Researcher: A tryptophan just beyond a helix marks the site on our target, the ribosomal silencing factor RsfS from Bacteroidota. The binder is a nanobody, with both chains numbered sequentially.

Target: MNDKTRTLTDAIVRAMQDKKAARIVSLDLGSLDGSICDTFVICNADSTTQVAAIAAGVEEGTVKELGEKPWRVQGLDNALWVAMDYGDVMVHVFQTEMRDFYRLEELWADAPATEYTSEY

Starting nanobody: EVQLVESGGGLVKPGGSLRLSCAASGFTFSGSPMAWFRQAPGKEREFVSAIGILDSANYADSVKGRFTISRDNAKNSLYLQMNSLRAEDTAVYYCARLRPFFGSSYELLASYWGQGTLVTVSS

The predicted pose of the binder on its target:
Amino acid sequence: MNDKTRTLTDAIVRAMQDKKAARIVSLDLGSLDGSICDTFVICNADSTTQVAAIAAGVEEGTVKELGEKPWRVQGLDNALWVAMDYGDVMVHVFQTEMRDFYRLEELWADAPATEYTSEY
Amino acid sequence: EVQLVESGGGLVKPGGSLRLSCAASGFTFSGSPMAWFRQAPGKEREFVSAIGILDSANYADSVKGRFTISRDNAKNSLYLQMNSLRAEDTAVYYCARLRPFFGSSYELLASYWGQGTLVTVSS
């Protein structure tokens, strides 16, 4: 993970922690054959209201700390699975049951993963 | 060039079984998560099942317990064993390669699709 990607990932994780997101994980996908994105950052929350708040908090945090906005955001309408595209970093904020259903990180189980402590 | 070729579809009575196959080429099969989707006439394509690179499997609720996804990396092949088939399982079934693309659904992660194989469940 390069310095730019690490700096962005750390800001995203801090924003997730500030919004009390659960099960915060980053996956280093750049080490996998055929990958075109470098990193997933994944978390969840029990309600769609919390999911939306986390997504908003991530954008606010990356703007305040780094002046970085996502290029695209998808899934805010129902907030069951929100994806935020920062280019080399993709943010995934799940409602908890949807994370358990999709199990996104298990698809690329060989990817190096970092688990982060929830701050609450 | 990525190619995915589905086979094994056909006509089957309710309660019957079919095994679908997908022959893959043009990419490192063992390093790619794979999925099955289906599309019934007049409906949107829907997720059926996905399998990770270490064989962790996921299923749509409508097929859980009846369908089994598997892969054979030595043969570059993906399989779907379909048991206890129902009329509602009638659809064209598609094999897909998943990549870490932008998206908030399995369909949006799918980067390449096969041509499909028709499964008809009818009395």

Modeller: That tryptophan is the target's W108, contacted by the binder's P33 in CDR1, I53 in CDR2 and P100 in CDR3. None of these binders has been made or assayed, so every structure and outcome is a prediction.

Researcher: The first mutant has L to I at position 54 in CDR2, plus F to P at position 102 and Y to N at position 106 in CDR3. What happens?

Modeller: Binder L54 rests on the target's A109 and D110, F102 covers strand residues including A83 and M90, and Y106 meets the target's Y102 and L107. The mutant is predicted to strongly destabilize the complex. No reliable pose emerges, perhaps because both aromatic rings are gone.

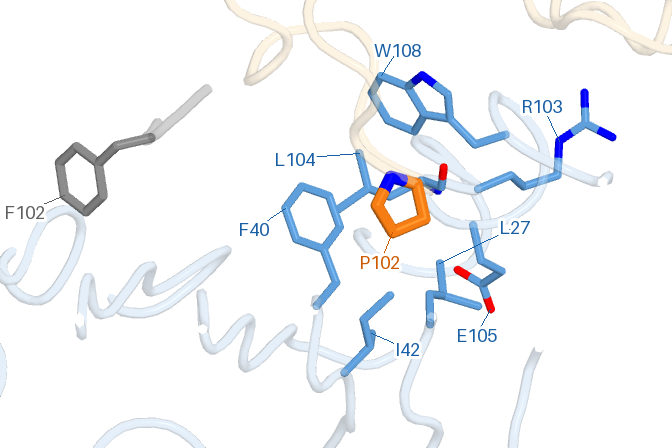
F to P at position 102, overlaid on the parent pose near target F40, L104 and W108, with the old side chain gray, the new orange and target residues blue. Dashes in these pictures mark polar contacts in a single prediction; some don't hold up in repeat predictions, and the text doesn't count them.

Researcher: What about P to I at position 33 with F to L at position 102?

Modeller: Binder P33 lies against the target's L107 and W108, and F102 against its strands. The pair is computed to be highly unfavorable. The binder cannot be placed confidently, which suggests that hydrophobicity alone is insufficient.

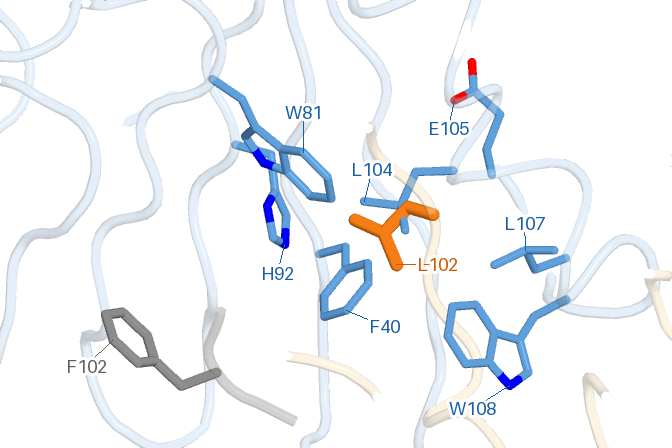
F to L at position 102, overlaid on the parent pose near target F40, W81 and W108.

Researcher: And P to A at position 33, L to A at position 54 and S to D at position 104?

Modeller: P33 and L54 cover the target's L107 to D110, while S104 in CDR3 hydrogen-bonds to its Q74. This is predicted to destabilize the complex severely, leaving no dependable pose. The alanines probably give up packing, and aspartate may be costly to bury.

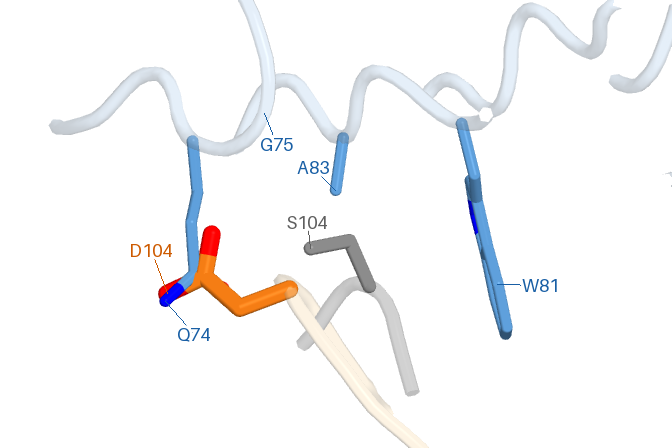
S to D at position 104, overlaid on the parent pose beside target Q74 and W81.

Researcher: Take I to A at position 53, L to Y at position 98 and R to L at position 99.

Modeller: I53 lies on the target's W108 and pairs backbones with its L107. In CDR3, L98 grazes those residues and R99 hydrogen-bonds to the target's G34 backbone. The set is computed to be very unfavorable. Without a trustworthy pose, lost I53 packing is only a guess.

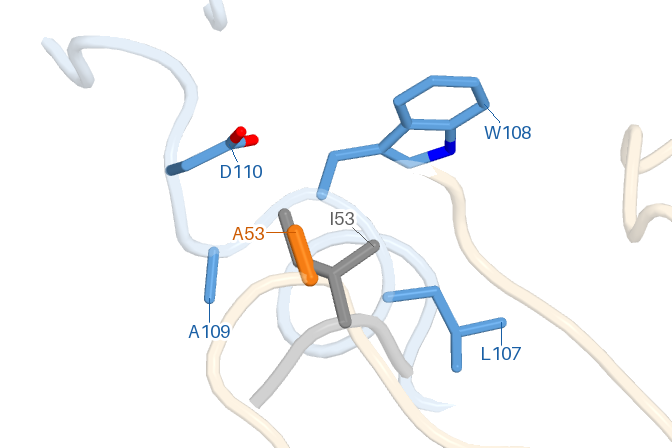
I to A at position 53, with target L107 through D110.

Researcher: How about R to T at position 99 with F to G at position 101?

Modeller: R99 bonds to the target's G34, and binder F101 leans on I36 in the same target loop. Together the substitutions are predicted to stabilize the complex greatly, and this becomes the parent sequence. T99 only brushes the target's G34 and W108, and G101 skims the surface around its C37 and F40. Less bulk may let CDR3 settle, though neither substitution is isolated.

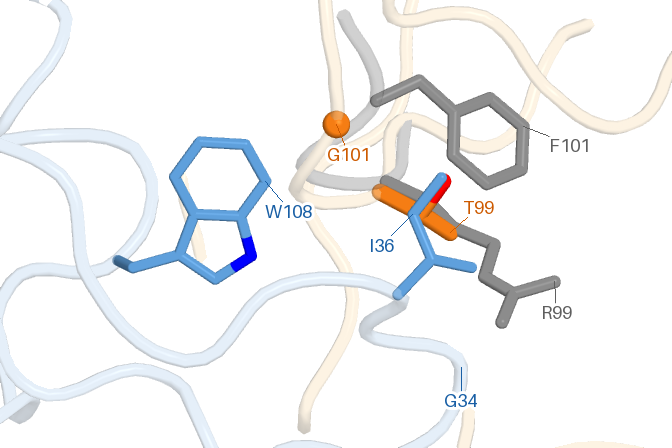
R to T at position 99 and F to G at position 101, with target G34, I36 and W108.

Researcher: Consider L to R at position 54, S to Y at position 56 and L to H at position 108.

Modeller: L54 touches the target's A109, S56 just reaches its R103 and E106, and L108 in CDR3 grazes its Q74. The mutant is computed to be favorable, and all three carry forward. R54 adds a salt bridge to the target's D110, Y56 lies along its helix, and H108 hydrogen-bonds to Q74. Elsewhere, binder T28 gains a hydrogen bond and A57 loses one. Matching polar partners plausibly helps.

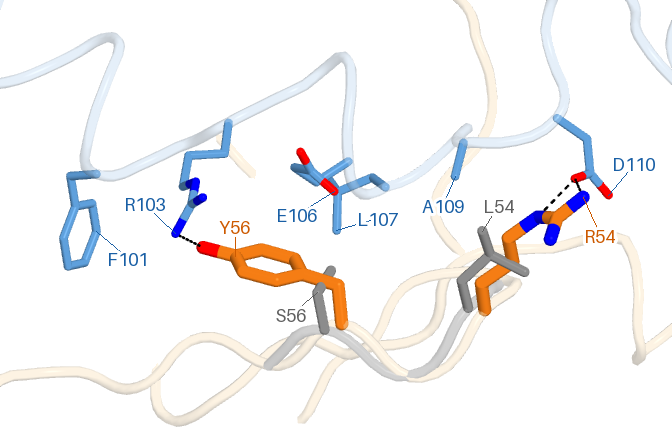
L to R at position 54 and S to Y at position 56, with target R103, E106 and D110.

Researcher: What follows from R to F at position 54 with N to R at position 58?

Modeller: R54 pairs with the target's D110, and N58 in CDR2 bonds to the backbone of target F101. The result is computed to be strongly unfavorable, with no credible pose. Phenylalanine cannot keep the salt bridge, and arginine may be too long to replace asparagine.

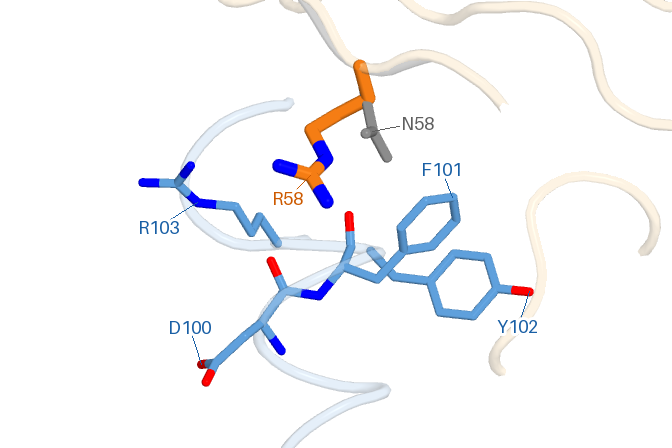
N to R at position 58, overlaid on the parent pose near target F101 and Y102.

Researcher: And G to Q at position 52, G to E at position 101 and H to I at position 108?

Modeller: G52 in CDR2 skims the target's E106 and L107, G101 its F40 and M90, and H108 bonds to its Q74. These are predicted to destabilize the complex greatly. Q52 gains helix contacts and E101 meets the target's I36, but the H108 bond and binder I53's backbone bond disappear. Replacing the glycines may displace the loops.

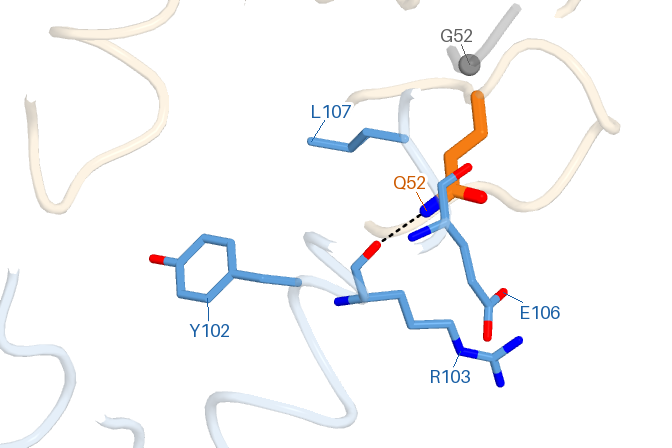
G to Q at position 52, with target R103, E106 and L107.

Researcher: What of G to V at position 52 with F to L at position 102?

Modeller: G52 lies lightly against the target's helix, while F102 spans its strands. This pair is computed to be very unfavorable. V52 presses on the target's L107, and L102 misses its V73 and M84. Despite gains elsewhere, I53 again loses its backbone bond, suggesting crowding at position 52.

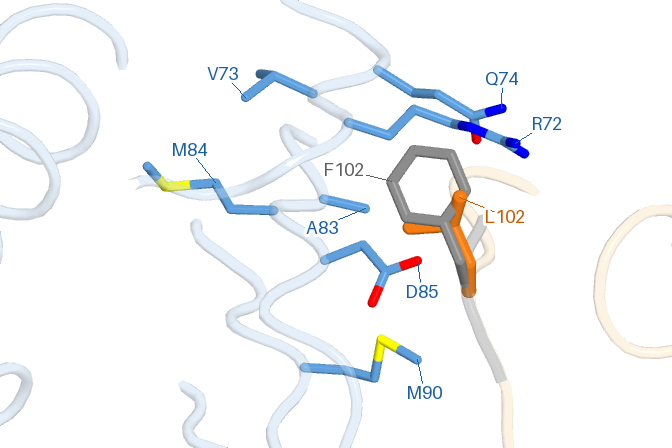
F to L at position 102, with target V73, A83, M84 and M90.

Researcher: Take F to R at position 102, S to V at position 104 and H to L at position 108.

Modeller: All three original residues contact the target's Q74, S104 and H108 through hydrogen bonds. The mutant is predicted to destabilize the complex sharply. R102 forms a salt bridge with the target's D85, which apparently cannot repay the lost strand packing and Q74 bonds.

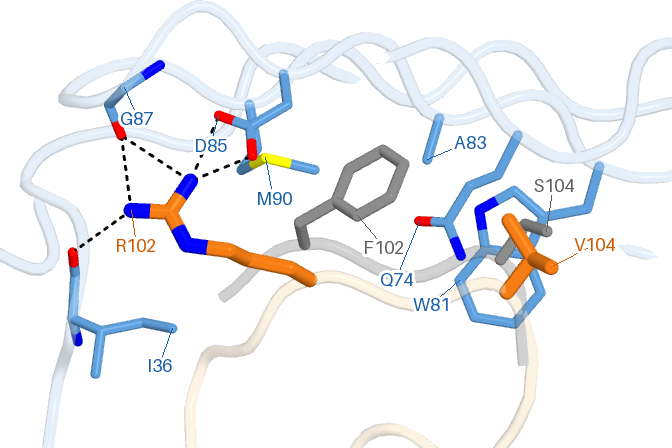
F to R at position 102 and S to V at position 104, with target Q74, W81 and D85.

Researcher: How about T to M at position 99 with S to I at position 105?

Modeller: These CDR3 residues lightly touch the target's W108 and W81, respectively. Replacing them is computed to be highly unfavorable. M99 reaches the target's I36 and I105 adds little, while binder F102 and S104 lose contacts. The extra bulk probably shifts the loop.

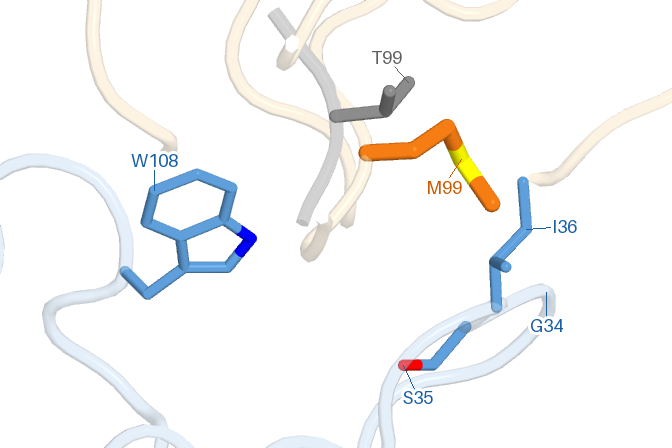
T to M at position 99, with target G34, I36 and W108.

Researcher: And Y to S at position 56 with Y to L at position 106?

Modeller: Y56 covers the target's R103, E106 and L107, and Y106 lies on its Y102 and L107, bonding to the Y102 backbone. The mutant is predicted to stabilize the complex and becomes the parent sequence. L106 still contacts target Y102, S56 touches little, and binder A57 regains its backbone bond to R103. That bond may help offset the lost contacts.

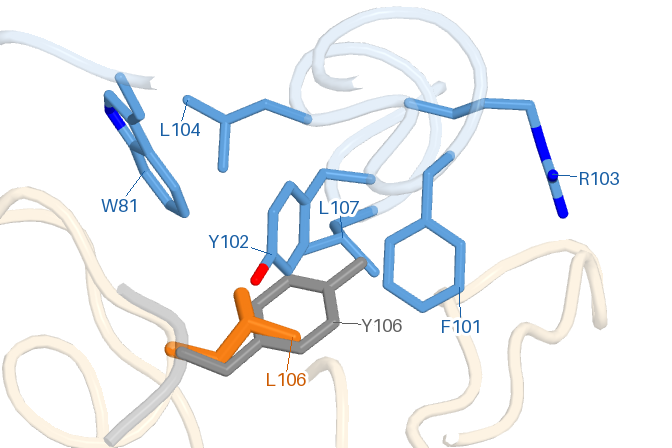
Y to L at position 106, with target W81, Y102 and L107.

Researcher: Consider I to E at position 51, T to L at position 99 and G to S at position 103.

Modeller: Their contacts are faint: I51 with the target's L107, T99 with its G34 and W108, and G103 with its strands. The combination is computed to be strongly unfavorable. L99 settles against G34, E51 and S103 gain nothing, and binder H108 loses hold of Q74. The contacts single out no culprit.

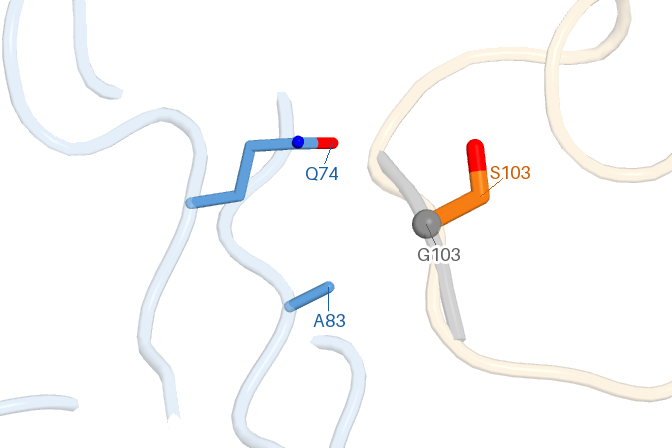
G to S at position 103, with target Q74 and A83.

Researcher: What about R to I at position 54 with P to M at position 100?

Modeller: R54 pairs with the target's D110, and P100 nestles among its L29, S35, F40 and W108. This is predicted to destabilize the complex severely. M100 keeps the same neighbors, but I54 has no salt bridge. Losing the charge, proline's rigidity or both could explain it.

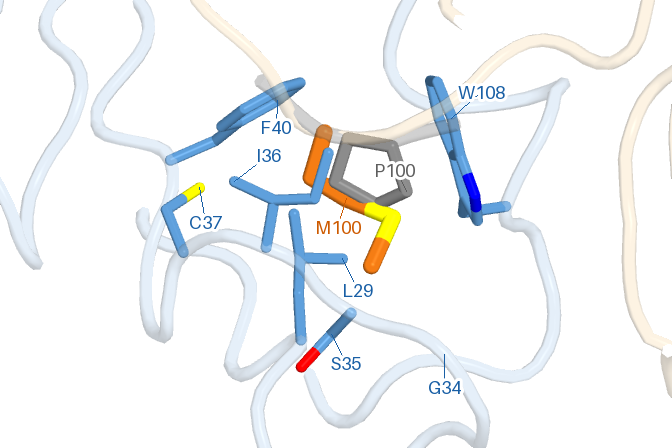
P to M at position 100, with target L29, S35, F40 and W108.

Researcher: And G to W at position 101 with S to F at position 105?

Modeller: G101 skims the surface around the target's C37 and F40, and S105 its Q74 and W81. The pair is computed to be very unfavorable. W101 rests on the target's I36, as phenylalanine and glutamate do in this position, while F105 makes only glancing contact. Glycine may allow a closer approach.

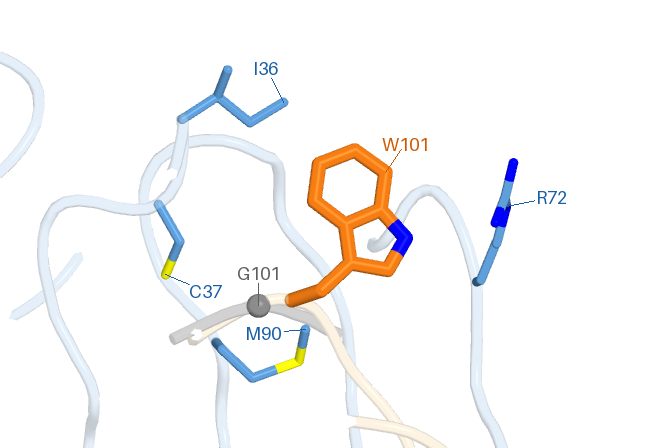
G to W at position 101, with target I36, C37 and M90.

Researcher: Take L to M at position 98 with L to I at position 106.

Modeller: L98 grazes the target's L107 and W108, and L106 rests on its Y102. The mutant is computed to be unfavorable. M98 contacts W108 more fully and I106 keeps Y102, while binder H108 loses packing against Q74. These mixed changes offer no clear explanation.

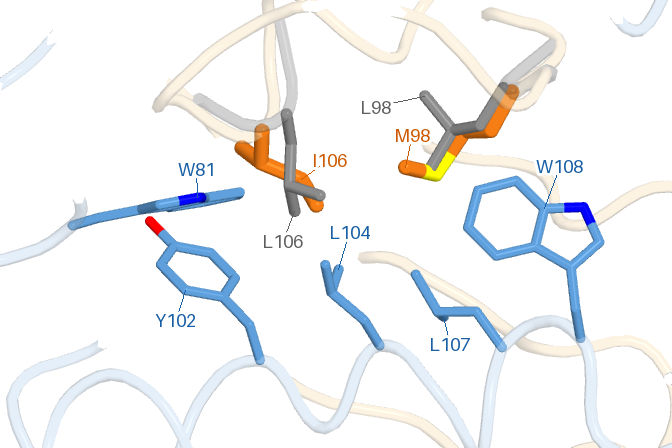
L to M at position 98 and L to I at position 106, with target Y102 and W108.

Researcher: How about T to R at position 99 with S to V at position 105?

Modeller: T99 brushes the target's G34 and W108, and S105 its Q74 and W81. The substitutions are predicted to strongly destabilize the complex, and no reliable pose remains. This fits a preference for a small residue at 99, though valine may contribute.

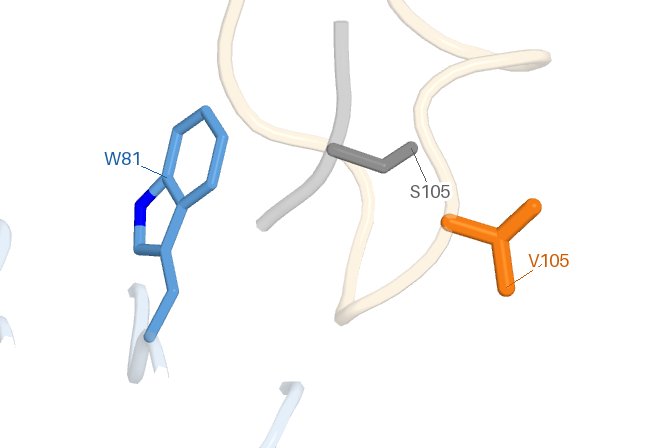
S to V at position 105, overlaid on the parent pose beside target W81.

Researcher: Which design comes out best?

Modeller: The current parent sequence, carrying R54, T99, G101, L106 and H108, is computed to be far more favorable than the start, and its modelled interface is confident.

Final nanobody: EVQLVESGGGLVKPGGSLRLSCAASGFTFSGSPMAWFRQAPGKEREFVSAIGIRDSANYADSVKGRFTISRDNAKNSLYLQMNSLRAEDTAVYYCARLTPGFGSSLEHLASYWGQGTLVTVSS

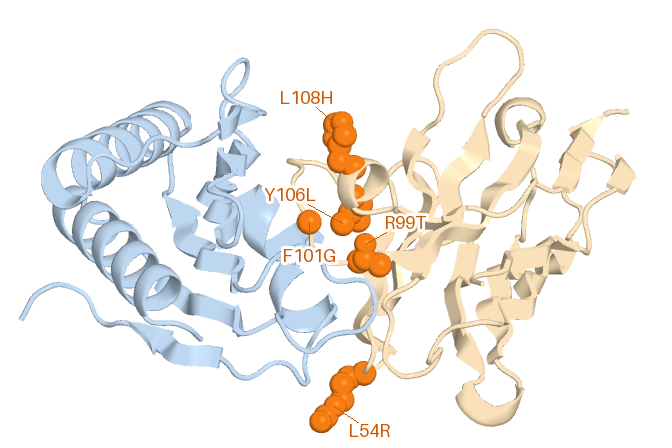
The final complex, with the target pale blue, the binder pale orange and side chains that differ from the start as orange spheres.

Researcher: So what does this target want from a binder?

Modeller: The predictions favor hydrophobic packing around the target's W108 from binder P33, I53 and P100, with I53's backbone bond intact. They also favor aromatic F102 across the target's strands and L106 against its Y102. Polar binder residues complete the interface: S104 and H108 bond to the target's Q74, A57 and N58 to its helix, and R54 and R97 pair with its D110 and D33.

Because substitutions come in groups, individual preferences remain inferences. The pattern favors keeping binder positions 52, 99, 101, 103 and 105 small, and avoiding replacements that remove the F102 ring or the hydrogen bonds to target Q74. Added bulk often makes a local contact while the modelled interface loses others.